Editing a minibinder against a Phocaeicola sigma-70 factor

The target was an RNA polymerase sigma-70 factor from Phocaeicola, or possibly one domain of it: MNLNDNRLIIKTLRSGDQKVFSLVYASYYKPLCLFCSSYVSLEEAEEIVQDLMMYVWEKRESLVEDLSLKSFLFTSVRNRALNSITRSHITRQVYEEYQSQQLKSLPALDSCYSTELFNAYMEALHALPKEQQKVYVMSRYKQLTHKEIADTLEVSVQTVNYRIGKALQFFRIRLKDFCLK

The starting design was a three-helix minibinder of 68 residues: MSKEDFIILINFLKTLGEVFAGDSEEAPDFLELIDLLSEEAESPDEFTEAIRILERALLNVFRRVRSR

Predicted starting complex, target first:
């Protein structure tokens, strides 16, 4: 089943295909939990996402074929998370104060630290050895598969995998001090 | 933000996930979240929001990896 074929996924879910539901669950559950954890705790996010996935299964026959499943899942998770915050107003205020105290000891990714880390990434990208830089750019910015890169450069897929791994190791070394903050 | 800046930042975040959490159970989940949000975002405001969500999600992944 191709998860990129939204209309087929919806049609198959409506018919009660448990294998398709399991594939949808496996594909979306953990990413949705990470998304939801931007609003609430991870434990609460897991409850919200699990409840949403059960709702999708229970109401599968009511799904509209034009429905974007991805958009519906992310919108529904956000709405349920916001409702949970409203119901837990007092608890949320205490939780935000606790998180603020812990964040004082952790690096922030969304301000000056994000800019510094981004600049370091761009500097490391330009400093990569040329063969590693080429495969990294082809993979990330030209969206070529490792097989397509291997064919284009006339090397083995094994060589492409090796060069990507070396590029990631290069980034780890150059960026390690940002991670420890 | 522009779509060009969004693409640059998306690839930056993908690399951070691969570099800092690549061996963890959470890394595939984070990379999948990037793909899902990048397909959903269509406007400059949505690009900006997606990046902020991904930055927070990456921080949560770091917390879990560091706690081990």

The site had two main patches. Binder helix 1 lay against the target's Leu117, Phe118, Tyr121 and Phe171, with Arg140 and Arg172 nearby. Helices 2 and 3 covered the target's Pro31, Leu34, Phe35 and Phe74 and formed salt bridges with its Lys70 and Arg78.

All structures and binding outcomes here were computed, and none was measured. Each design was made from, and compared with, the best one so far, called the baseline.

The predicted outcome of Val19Glu was a large loss of binding. In helix 1, the valine had rested against the target's Leu168, Phe171 and Arg172, with a backbone hydrogen bond to Arg172. The variant could not be placed reliably on the target, so its contacts were unknown. A carboxylate is costly to strip of water, and it probably suited this largely nonpolar spot poorly despite the nearby arginine.

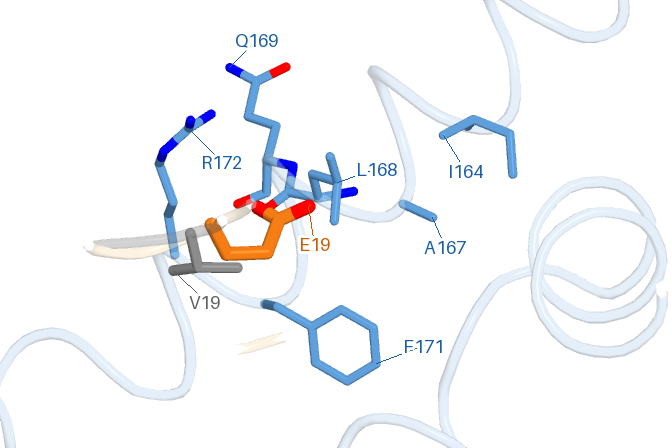
Val19Glu laid onto the baseline pose, with the old side chain gray, the new one orange, and target residues including Leu168, Phe171 and Arg172 blue. The close-ups each come from a single predicted structure, whose polar contacts are dashed; the description keeps to bonds found in a majority of the models.

In the Asn11Ala variant, predicted recognition of the target was far better. The asparagine, in helix 1, had touched the target's Arg140 and Tyr141 and hydrogen-bonded to the Arg140 backbone. Alanine gave up that bond but kept both neighbors. It favors a helix and has no polar side chain to bury, which may have outweighed the lost bond. This design became the baseline.

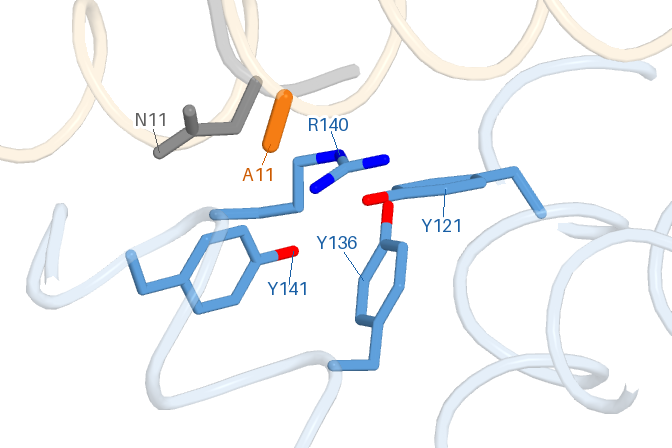
Asn11Ala with the target's Tyr121, Tyr136, Arg140 and Tyr141.

Ile8Val yielded a binder expected to grip the target about as firmly as the baseline. The shorter side chain in helix 1 still met the target's Phe118 and also touched Tyr141, so the extra carbon of isoleucine seemed dispensable. The edit was not kept.

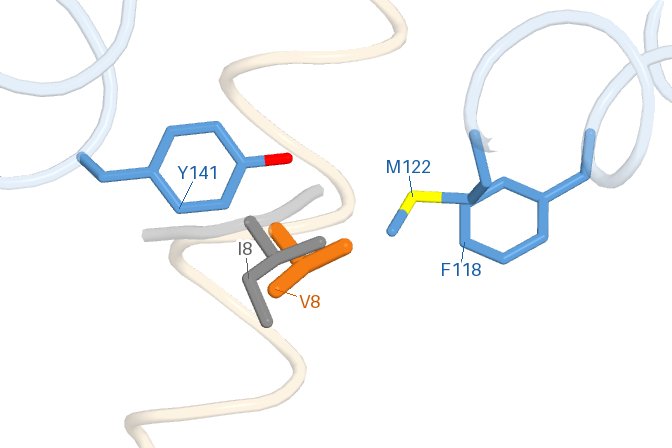
Ile8Val with the target's Phe118, Met122 and Tyr141.

Val61Met versus the baseline came out roughly equivalent in predicted binding. The valine in helix 3 had touched the target's Leu34, whereas methionine found no lasting partner, and binder Asn60 lost a hydrogen bond to target Ser37. Neither contact appeared decisive, and valine stayed.

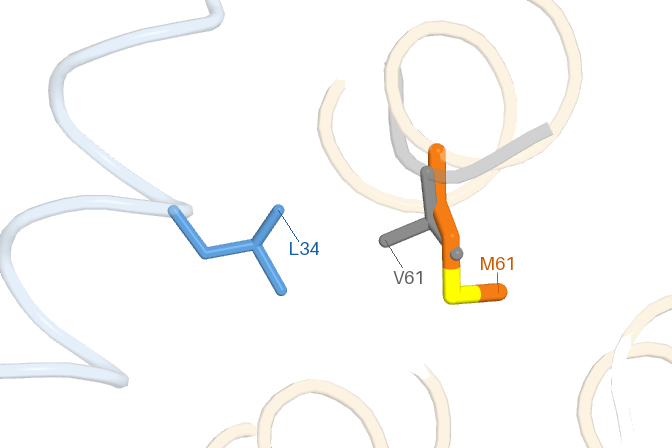
Val61Met with the target's Leu34.

Consider Glu32Ile, which left predicted binding essentially unchanged. Both side chains leaned from helix 2 onto the target's Pro31. Binder Phe30 gained contact with target Leu34 while binder Leu33 lost it with Pro31, possibly an even trade. The baseline stood.

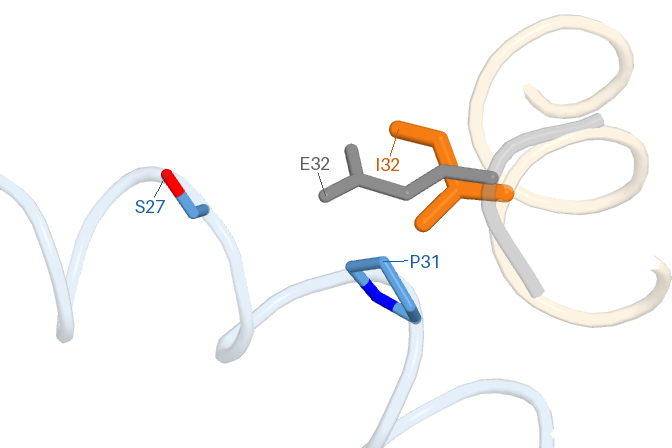
Glu32Ile with the target's Ser27 and Pro31.

For the Leu13Arg variant, computed binding was far weaker than the baseline's. The leucine in helix 1 had only grazed the target's Cys112 and Tyr113, and arginine made no stable contact. The binder shifted, and its Leu33, Asn60 and Arg64 lost interactions with target Leu34, Ser37 and Leu42, respectively. The leucine may have supported the binder's own core, where a charge would be disruptive. The edit was dropped.

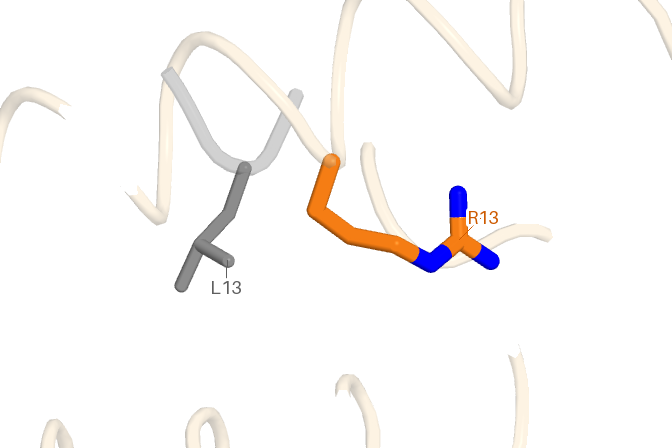
Leu13Arg with the old binder laid onto the new pose and no target residue near enough to draw.

The outcome of Arg66Gln was no real change in predicted binding. The arginine, in the binder's tail, had brushed the target's Cys179, while glutamine held on to nothing on the target. Binder Phe20 also lost contact with target Leu175, at no evident cost. Arginine was retained.

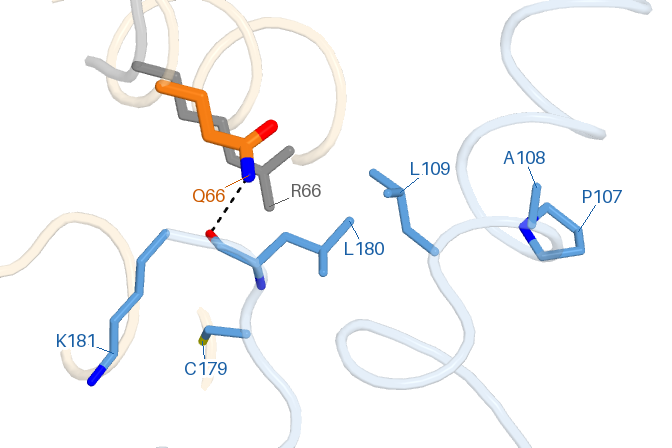
Arg66Gln with target residues including Leu109, Cys179 and Leu180.

In the Lys14Ile variant, modelled recognition of the target was poorer. The lysine in helix 1 had lain against the target's Arg140 despite their like charges. Isoleucine removed that repulsion but scarcely reached Arg140, the binder moved, and its Phe20 lost target Leu180. The shift, or a beta-branched residue's lower preference for helices, may have cost more than the repulsion did. Lysine stayed.

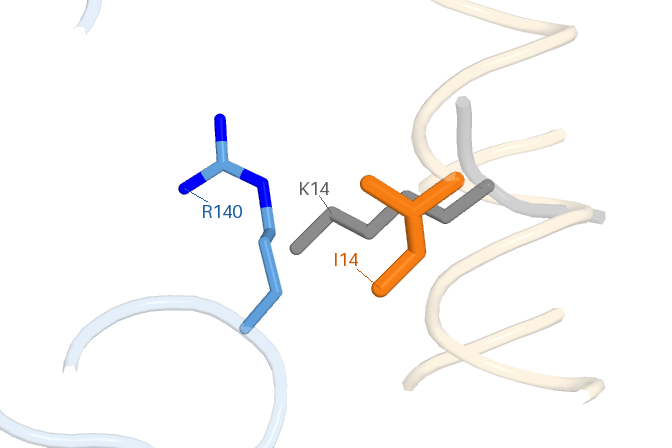
Lys14Ile with the target's Arg140.

Arg64Met gave a binder predicted to hold the target about as firmly as the baseline. From just beyond helix 3, either side chain reached the target's Leu42, suggesting that this contact needed no charge. Binder Leu13 also settled against target Tyr113 without clear benefit, and the edit was set aside.

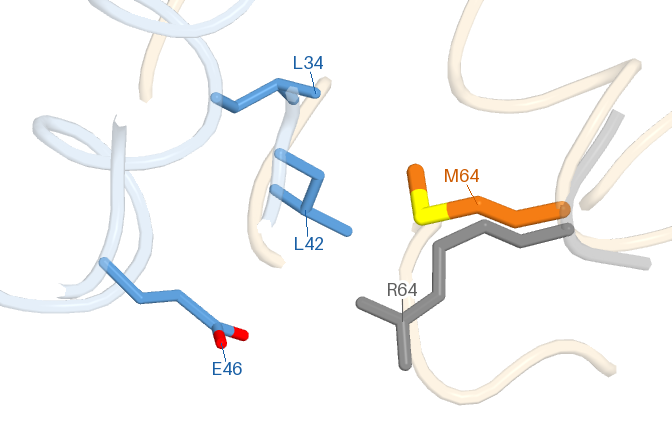
Arg64Met with the target's Leu34, Leu42 and Glu46.

Leu58Asn, set against the baseline, was far weaker in predicted binding. The leucine in helix 3 had made a nonpolar contact with the target's Leu109, which asparagine did not maintain. The binder changed position, separating its Lys14 from target Arg140 and its Phe20 from target Leu180. These effects on another helix suggested that the leucine helped hold the bundle in place. The edit was rejected.

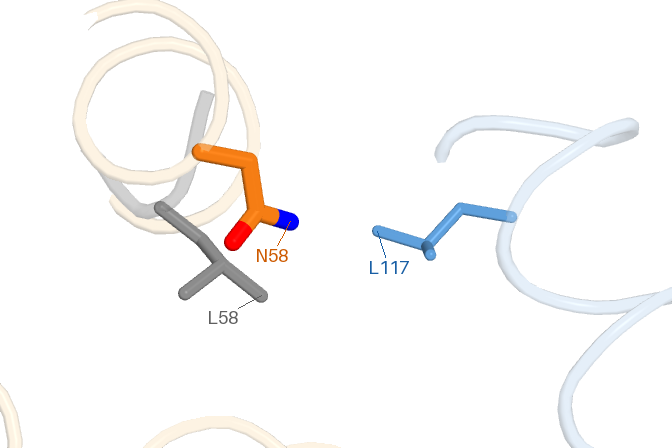
Leu58Asn with the target's Leu117, the old binder laid onto the new pose.

Take Ala11Gly, which hurt predicted binding. Glycine made a backbone hydrogen bond to the target's Tyr136 but lost alanine's contacts with Arg140 and Tyr141, and binder Lys14 no longer sat close to the charge of Arg140. Since alanine also beat asparagine, a methyl group seemed to suit this spot, filling a small space while steadying the helix. Alanine remained.

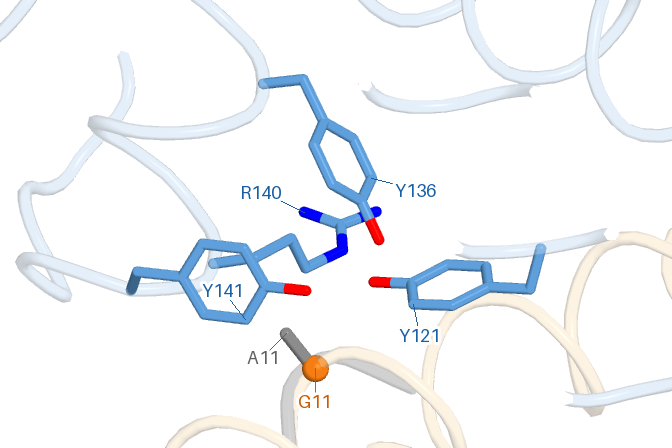
Ala11Gly with the target's Tyr121, Tyr136, Arg140 and Tyr141.

For the Asp29Leu variant, computed binding was on par with the baseline's. Both residues touched the target's Lys30 from helix 2, and binder Leu33 lost its contact with target Pro31. The aspartate had formed no salt bridge with that lysine, perhaps explaining why its charge was expendable. The edit was not adopted.

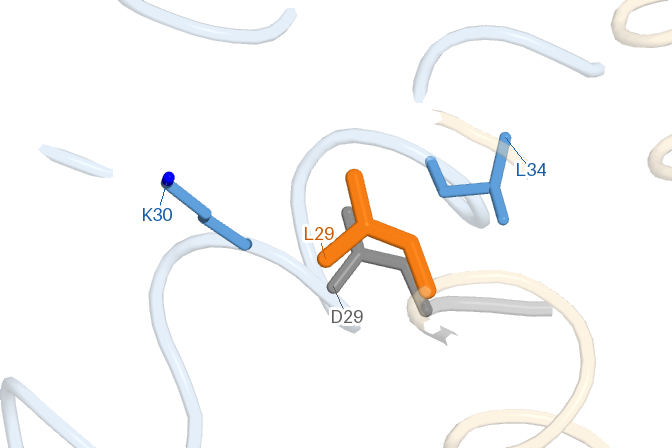
Asp29Leu with the target's Lys30 and Leu34.

The predicted outcome of Leu59Phe was no appreciable change in binding. The leucine in helix 3 had met the target's Leu106, Pro107 and Leu109. Phenylalanine kept none of these steadily, and binder Arg64 parted from target Leu42. The contacts did not explain why these losses were tolerated. Leucine stayed.

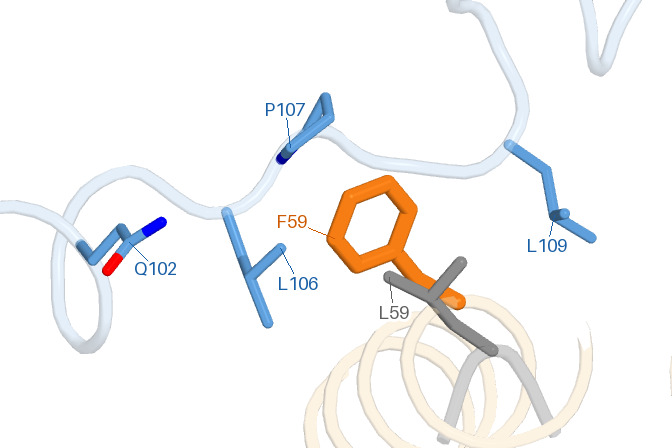
Leu59Phe with the target's Gln102, Leu106, Pro107 and Leu109.

In the Arg56Met variant, predicted recognition of the target was intact. Methionine preserved this helix 3 position's contact with the target's Ser38 and added Gln99, while binder Leu33 lost target Pro31. The positive charge seemed unnecessary, but removing it brought no advantage, so the baseline stood.

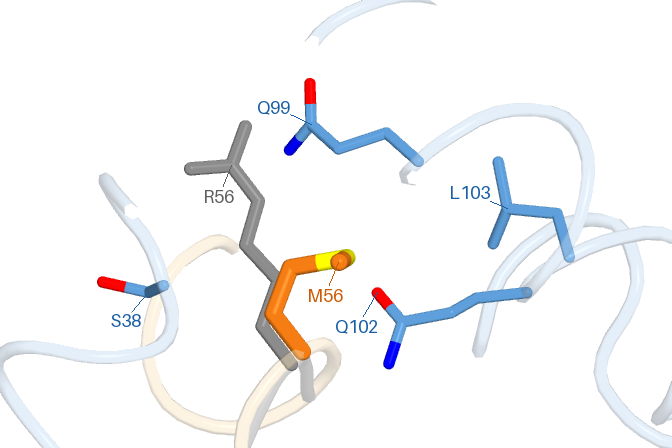
Arg56Met with the target's Ser38, Gln99, Gln102 and Leu103.

Ile51Phe produced a binder whose modelled grip was much like the baseline's. The isoleucine in helix 3 had only skimmed the target's Tyr113, and the larger ring found no consistent contact. Extra bulk added nothing to the interface, and the edit was left behind.

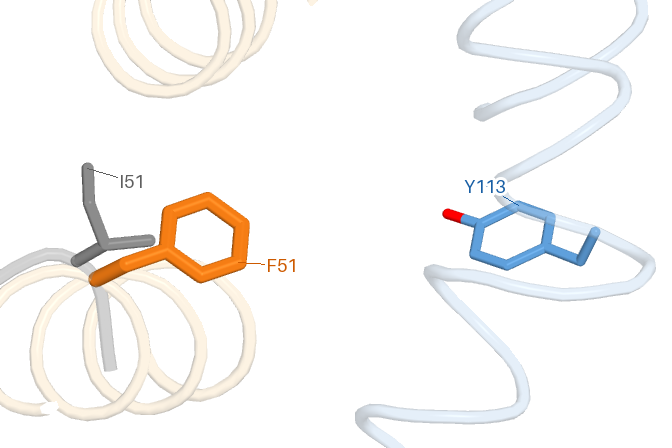
Ile51Phe with the target's Tyr113.

Val19Ala versus the baseline came out stronger in predicted binding. Alanine lost valine's contact with the target's Phe171 but stayed against Arg172 and kept the backbone hydrogen bond to it. The binder shifted, so that its Phe20 reached target Arg172 and Lys176 and its Asp23 formed a salt bridge with Arg172. Meanwhile, binder Lys14 left the like-charged target Arg140, and binder Arg64 left target Leu42. A small, neutral residue may have let this end of helix 1 settle in a way that valine, and especially the longer, charged glutamate, did not. The edit was kept.

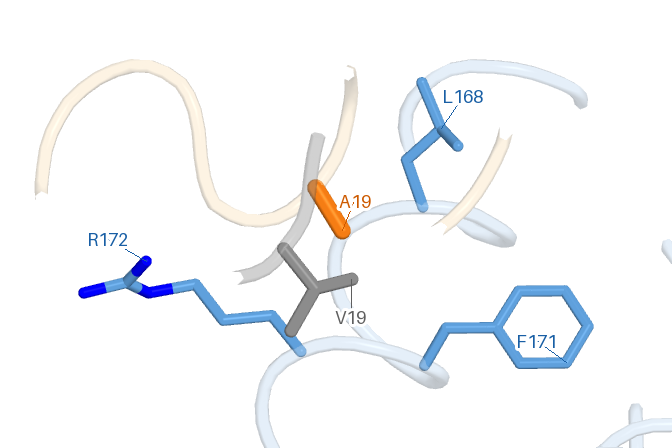
Val19Ala with the target's Leu168, Phe171 and Arg172.

The best design overall was Asn11Ala+Val19Ala, predicted to bind far better than the start, with a confidently modelled interface: MSKEDFIILIAFLKTLGEAFAGDSEEAPDFLELIDLLSEEAESPDEFTEAIRILERALLNVFRRVRSR

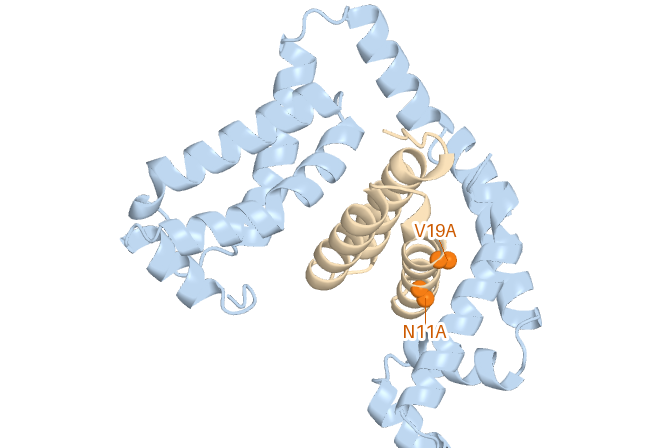
The final complex, with the target pale blue, the binder pale orange, and the Asn11Ala+Val19Ala side chains as orange spheres.

The predictions favored a binder whose helix 1 carried alanine at position 11, facing target Arg140 and Tyr141, and at position 19, facing Arg172. Around these, nonpolar binder residues 8, 9, 12 and 16 covered the target's Leu117, Phe118 and Tyr121, and binder Phe20 lay along the stretch from Arg172 to Leu180. Binder Thr15 hydrogen-bonded to target Tyr136, while binder Glu18 and Asp23 paired with Arg140 and Arg172. On the other patch, binder Leu33, Leu36 and Ile53 supplied nonpolar contact, and binder Glu39 and Glu49 paired with target Lys70 and Arg78. Of these surrounding positions only 8 was edited, so the roles of the others rested on the modelled structure alone.

The predictions also favored keeping binder Leu13, Leu58 and Lys14, while new hydrophobic side chains at 29, 32, 51, 56, 59, 61 and 64 offered no gain. The changes to avoid were glutamate at 19, glycine or a return to asparagine at 11, isoleucine at 14, and, judging from one edit each, a charged or polar residue at 13 or 58.